Designing a minibinder against a bacterial GST N-terminal domain

A phenylalanine on a loop is the landmark of this site, with a helix bearing a tryptophan and two glutamates close by. The target is a bacterial GST N-terminal domain-containing protein, and the binder is a helical minibinder of 94 residues. Structures and binding changes alike are computed rather than measured, reflecting how a model judges each variant's interface.

Target sequence: MSNVIVYTLRNCPTCDVARAALRERGIEFEERRVDENEEWWEEALKYAFTVPIIIWDEDDVEVGWEGDHG

Starting binder: SKIERLRKEINRDLDEMKSEIVRQVGLSKAEEERFSKRIQKKLSRLKSLVEELEEEVKGSSGKALAELAAIKKRFSALARRFALLMNENANLNQ

Modelled complex:
Amino acid sequence: MSNVIVYTLRNCPTCDVARAALRERGIEFEERRVDENEEWWEEALKYAFTVPIIIWDEDDVEVGWEGDHG
Amino acid sequence: SKIERLRKEINRDLDEMKSEIVRQVGLSKAEEERFSKRIQKKLSRLKSLVEELEEEVKGSSGKALAELAAIKKRFSALARRFALLMNENANLNQ
Repeated sequence: MSNVIVYTLRNCPTCDVARAALRERGIEFEERRVDENEEWWEEALKYAFTVPIIIWDEDDVEVGWEGDHG
Repeated sequence: SKIERLRKEINRDLDEMKSEIVRQVGLSKAEEERFSKRIQKKLSRLKSLVEELEEEVKGSSGKALAELAAIKKRFSALARRFALLMNENANLNQ
């Protein structure tokens, strides 16, 4: 089972690029859209204040995608 | 008391940041990065103050716990407003 988690918001071009890149690479991931889920937003806030946030594993958190966010 | 000082400082910072996290007109990419970094540092500091307050009110009365919960809700909403603003800026710069 894939361990990759991606926190995203609506209207986020960088999230769209990240999602497409992960799919192109064949990486399975769980997308957690934080728009209407306060628990997921509270989880995301432990890591950063911008999206996307990619949890590659417990110790490998990537904030943004290729130097971009939003 | 320490709880009261933290509460007042946090509420003041929340109010100030609410006025700072507003739509920016005509920012270059570099200006957006500087704005973003500045706000994130302030959010990080505010997060630390909220965590400190939470530790201080541990085991306290229901009133103190309710005030903490209200502060945490306001902080969460402010951080979301910032994240959404960053999305808006990214869309404008496409």

The binder meets the target with its second and third helices. Its Q40, L43, K47, F75 and F82 surround that phenylalanine, the target's F49. Its third helix also runs past the target's W41 and L45 to reach the stretch from L9 to P13. Each variant is made from, and compared with, the best design so far, called the reference.

N91W, near the end of the binder's third helix, makes predicted binding much weaker. The asparagine hydrogen-bonds to the backbone of the target's N11 and rests against P13. Tryptophan keeps both interactions and adds packing on N11, so the contacts do not explain the loss.

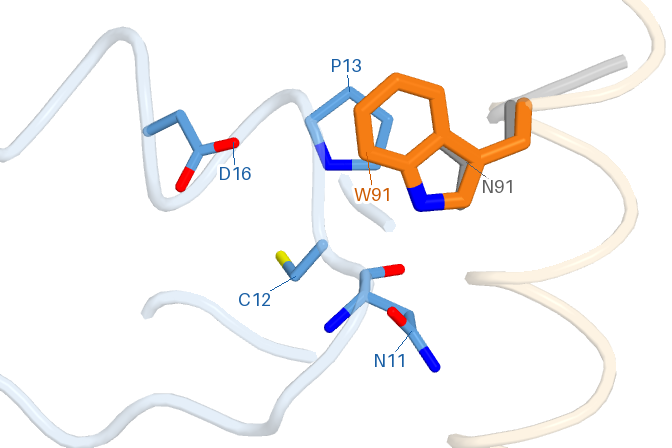
N91W beside target residues N11, C12, P13 and D16, with the old side chain in gray, the new one in orange and the target's residues in blue. Here and below, any dashes link polar atoms that lie close in one sampled model; only those that persist from model to model count as bonds in the text.

With A79L, in the third helix, predicted binding is far weaker. Alanine sits against the target's L45, whereas leucine meets F49 and the binder shifts. The binder's K47 and F75 lose their hold on F49, while its A83 and N87 gain contacts there. The larger side chain probably does not fit the original arrangement.

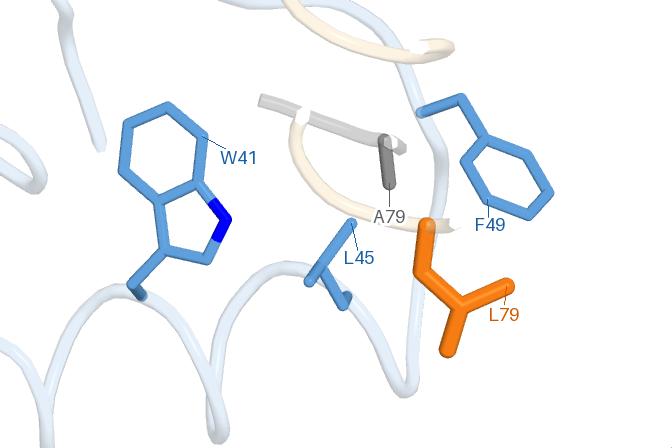
A79L with the target's W41, L45 and F49.

Pairing F75T with R80V, both in the third helix, greatly weakens predicted binding. In the reference, F75 touches the target's F49, and R80 lies on its W41 while hydrogen-bonding to the backbone of V34 and D35. The variant cannot be placed reliably on the target. Both replacements are shorter and branch near the backbone, which helices tend to disfavor, but either could be responsible.

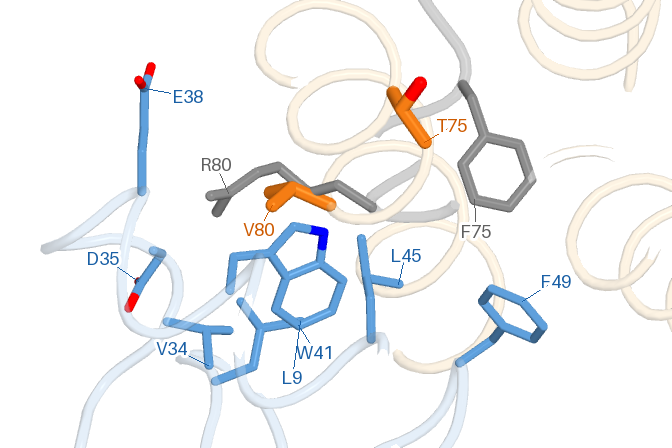
R80V and F75T with the target's L9, V34, D35, E38, W41, L45 and F49.

Predicted binding is also much weaker for K47F with A79F. The lysine, on the second helix, hydrogen-bonds to the backbone of the target's L45 and leans on F49, while the alanine touches L45. No dependable bound structure emerges. A phenylalanine side chain cannot donate the lysine's hydrogen bond, and a ring at 79 may crowd the interface as leucine seems to.

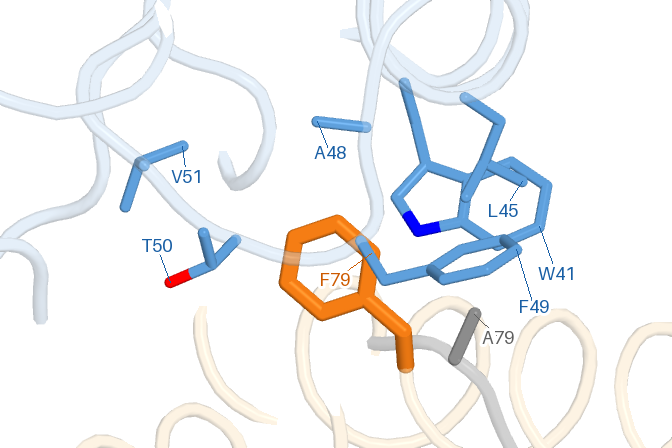
A79F among target residues W41, L45, A48, F49, T50 and V51.

L84W, on the third helix, gives weaker predicted binding. Leucine packs against the target's L9, but tryptophan only grazes it. Elsewhere the binder's A79 loses touch with the target's L45, although N91 gains a hydrogen bond to the target's N11. The broad, rigid ring apparently fits this patch less well.

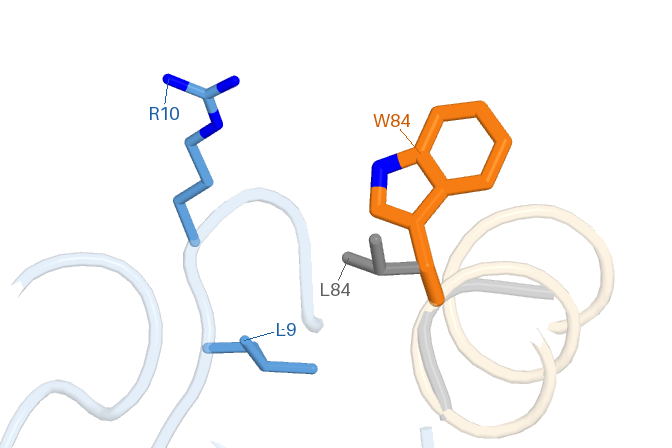
L84W next to the target's L9 and R10.

Combining F75H, R80K, L84I and M86E along the third helix leaves predicted binding much weaker. The original residues contact the target's F49, the W41 region, L9 and H69, respectively. The variant has no trustworthy placement from which to read new contacts, so the loss cannot be assigned, even though two of the changes look conservative.

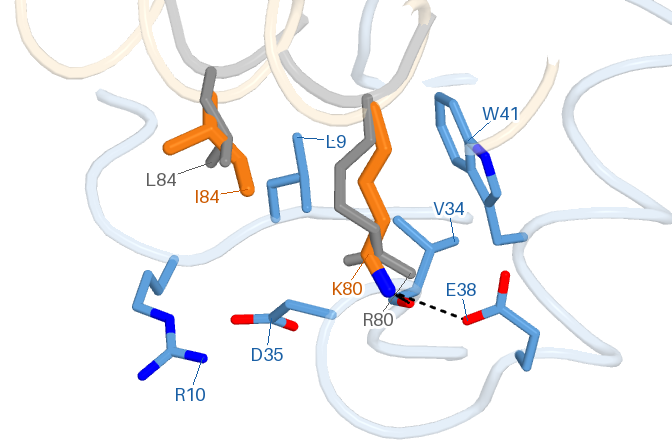
R80K and L84I with the target's L9, R10, V34, D35, E38 and W41.

K18E with S76R makes predicted binding much stronger, and this variant becomes the reference. Position 18, on the first helix, has no lasting target contact before or after. On the third helix, S76 hydrogen-bonds to the target's W41 through both backbone and side chain. Arginine keeps the backbone bond, packs along W41, E42 and L45, and forms a salt bridge with E38. The binder's K72 also pairs with the target's E42, and its S44 meets F49 as F75 lets go. The broader contact at 76 is the likely cause, though the two changes are not tested separately.

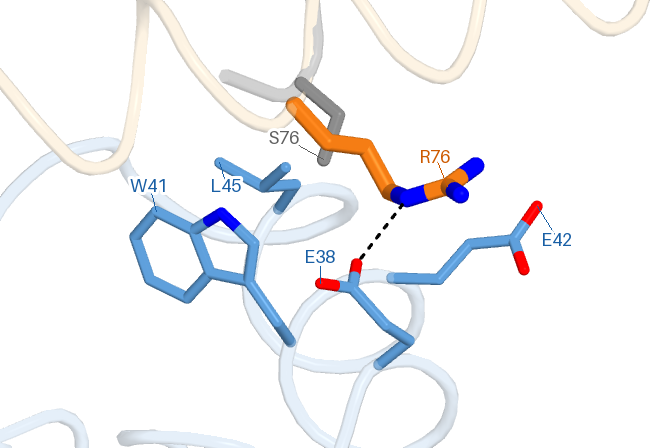
S76R with target residues E38, W41, E42 and L45.

When N87E and A90K enter the third helix together, predicted binding is far weaker. N87 hydrogen-bonds to the backbone of the target's R10 and nestles among N11, C12 and G70, while A90 touches the target's P13 and G70. Both replacements hydrogen-bond to the target's T14 instead, and the binder's N91 loses its bonds to N11. The new polar contacts seem a poor exchange for the original fit along the loop backbone.

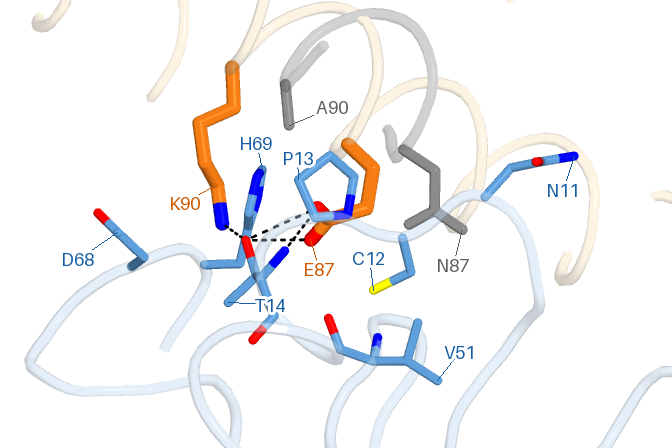
N87E and A90K with the target's N11, C12, P13, T14, V51, D68 and H69.

A variant carrying Q40F, K72R, R80H and Q94I shows much weaker predicted binding. The changes span the interface, affecting residues that contact the target's F49, E42, D35 and W41, and, at the binder's tail, P13. Its position on the target is too uncertain to show which change does the harm.

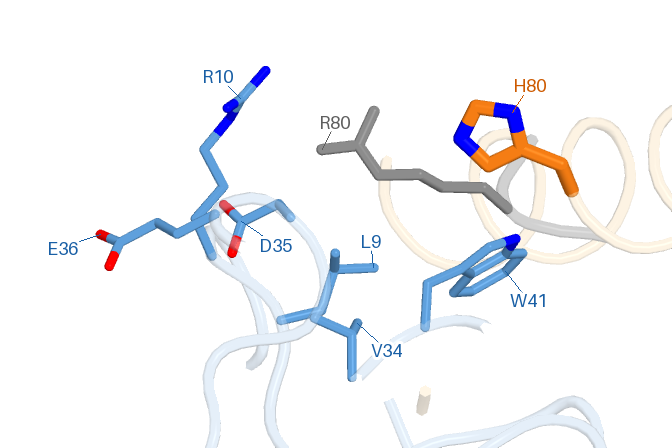
R80H near the target's L9, R10, V34, D35, E36 and W41.

R80M alone strengthens predicted binding and is carried forward. In the reference, arginine hydrogen-bonds to the backbone of the target's D35 and lies on W41. Methionine gives up that bond but packs against L9, V34 and W41 together. This patch is largely nonpolar, and a flexible, uncharged chain plausibly suits it. Valine, lysine and histidine appear here only alongside other changes, so their own effects are unknown.

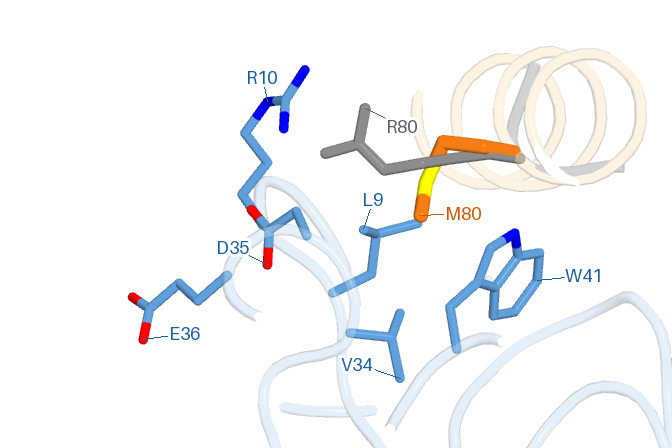
R80M near the target's L9, R10, V34, D35, E36 and W41.

R76E leaves predicted binding about the same, so the reference keeps arginine. Glutamate loses the salt bridge to the target's E38 and brings a like charge close to E42, yet it retains the backbone bond to W41 and the packing on E42 and L45. Meanwhile the binder's K73 pairs with E38. Packing by a side chain longer than serine may matter more than charge here, or the lysine may be compensating.

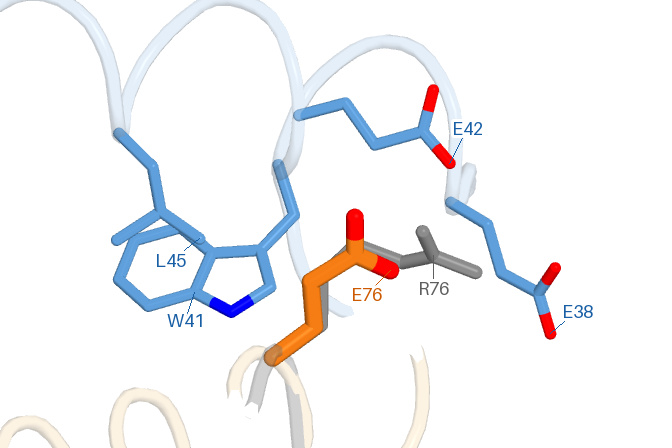
R76E with target residues E38, W41, E42 and L45.

Predicted binding is stronger with V25G, K41S, R81Y and L84M, and all four pass into the reference. Binder positions 25 in a loop, 41 in the second helix and 81 in the third make no persistent target contact in either form. Leucine 84 touches the target's L9 and R10, whereas methionine touches only L9, and the binder's F75 returns to F49. These small differences do not clearly explain the gain, and no single change can claim it.

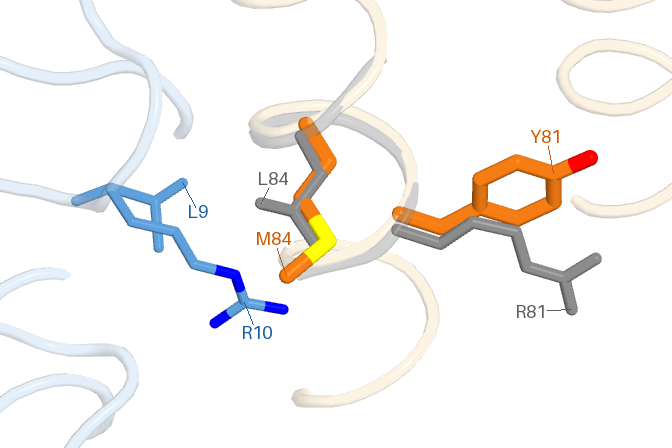
L84M and R81Y with the target's L9 and R10.

L43M with M86Q leaves predicted binding essentially level, and neither is kept. On the second helix, methionine packs on the target's F49 as leucine does. At 86, packing on the target's T50 gives way to hydrogen bonds with T50, H69 and the backbone of F49. However, the binder's Q40 and F75 lose contact with F49, and its F82 with T50. The added hydrogen bonds may simply offset the lost packing.

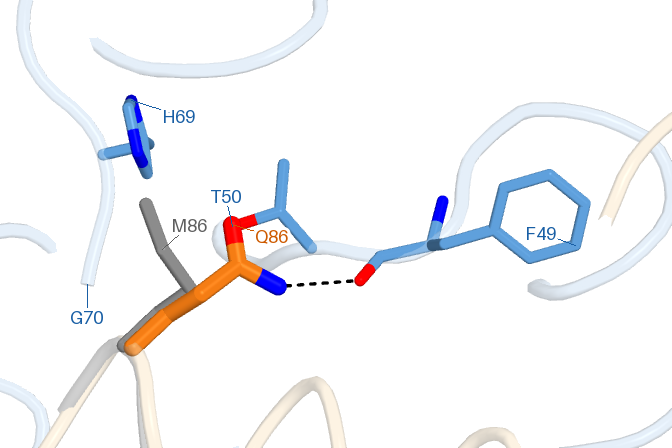
M86Q among the target's F49, T50, H69 and G70.

Together, K47Y, F82Y, A83E and A90G weaken predicted binding greatly. In the reference, K47 bonds to the backbone of the target's L45 and K46, F82 covers its F49 and T50, A83 touches its W41, and A90 meets its P13 and G70. No reliable complex is predicted. A charge pressed against tryptophan or a helix-loosening glycine could each be costly, but these remain guesses.

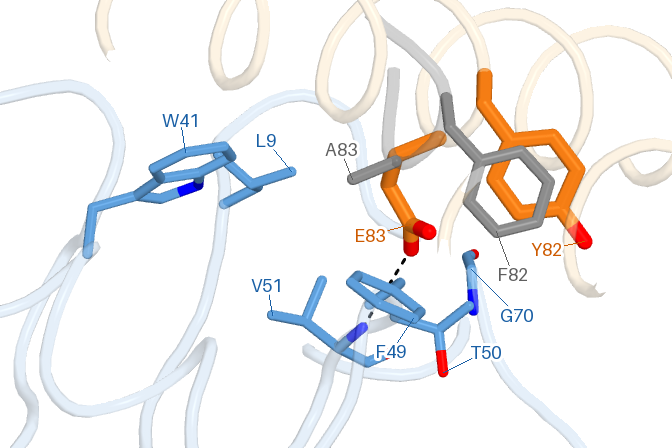
A83E and F82Y with the target's L9, W41, F49, T50, V51 and G70.

With R7M, on the binder's first helix, predicted binding hardly moves and the reference stands. Neither side chain holds a contact with the target, which fits the lack of effect.

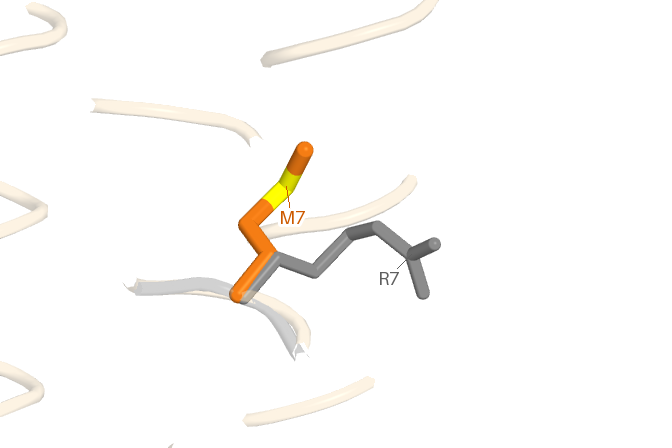
R7M, with no target residue near enough to be drawn.

L43R with F75Y produces much weaker predicted binding. The leucine and phenylalanine press on the target's F49 from the second and third helices, and the variant finds no convincing placement. Burying arginine's charge in this nonpolar cluster is a plausible cost, since methionine at 43 is tolerated in an earlier pair, but tyrosine's hydroxyl may also contribute.

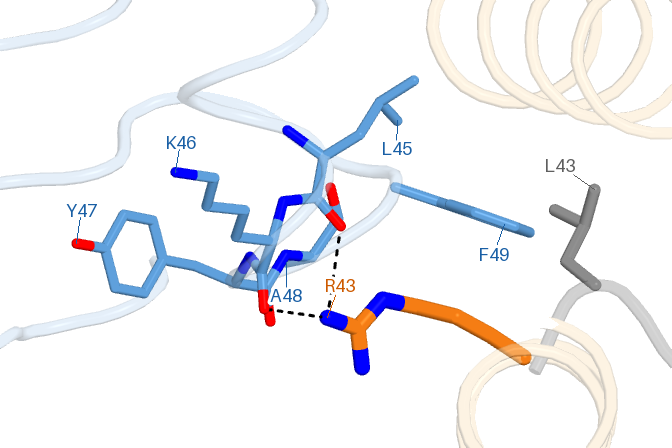
L43R beside target residues L45, K46, Y47, A48 and F49.

E16D leaves predicted binding roughly unchanged and is not adopted. It shortens an acidic side chain on the binder's first helix, where neither version steadily engages the target.

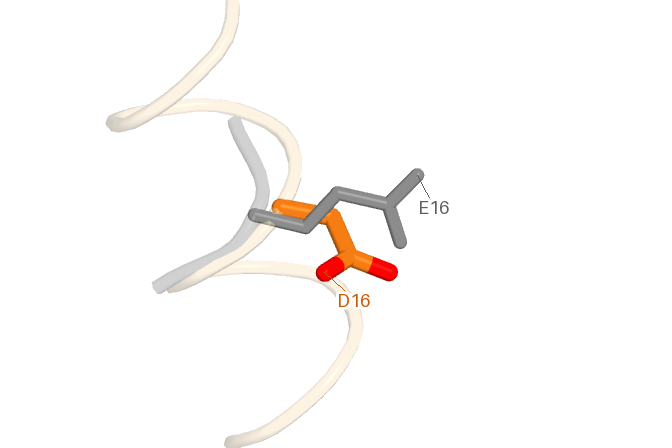
E16D, with no target residue within drawing range.

The best design overall carries K18E, V25G, K41S, S76R, R80M, R81Y and L84M, and its predicted binding is much stronger than that of the start, with a confidently modelled interface.

Final binder: SKIERLRKEINRDLDEMESEIVRQGGLSKAEEERFSKRIQSKLSRLKSLVEELEEEVKGSSGKALAELAAIKKRFRALAMYFAMLMNENANLNQ

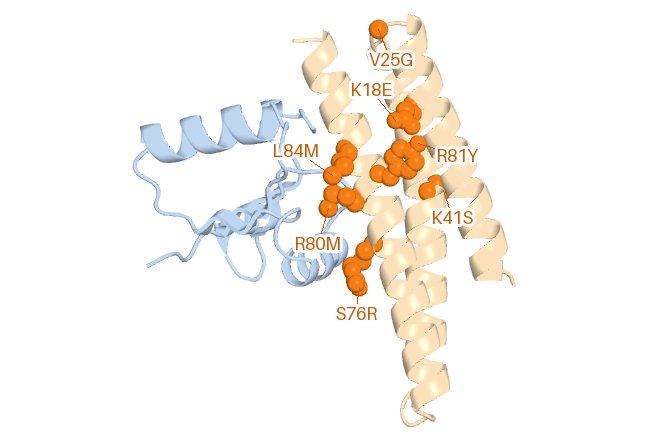
The whole final complex, with the target in pale blue, the binder in pale orange and side chains that differ from the start as orange spheres.

The predictions favor a binder that encloses the target's F49 with nonpolar side chains at 43, 75 and 82, edged by Q40 and by K47, which also bonds to the target's backbone. Around the target's W41, they favor methionine at binder position 80 and a long side chain at 76 that reaches E42 and L45, with basic residues nearby to pair with the target's glutamates. Leucine or methionine at 84 suits the target's L9, and 86 appears open to either methionine or glutamine. The best design retains alanines at 79, 83 and 90, and asparagines at 87 and 91 that bond to the backbone of the target's R10 and N11.

The clearest things to avoid, each tested alone, are leucine at binder position 79 and tryptophan at 84 or 91, all of which add bulk and weaken predicted binding. New charges at 43, 83, 86, 87 and 90 also look unfavorable, though that evidence comes only from variants with several changes.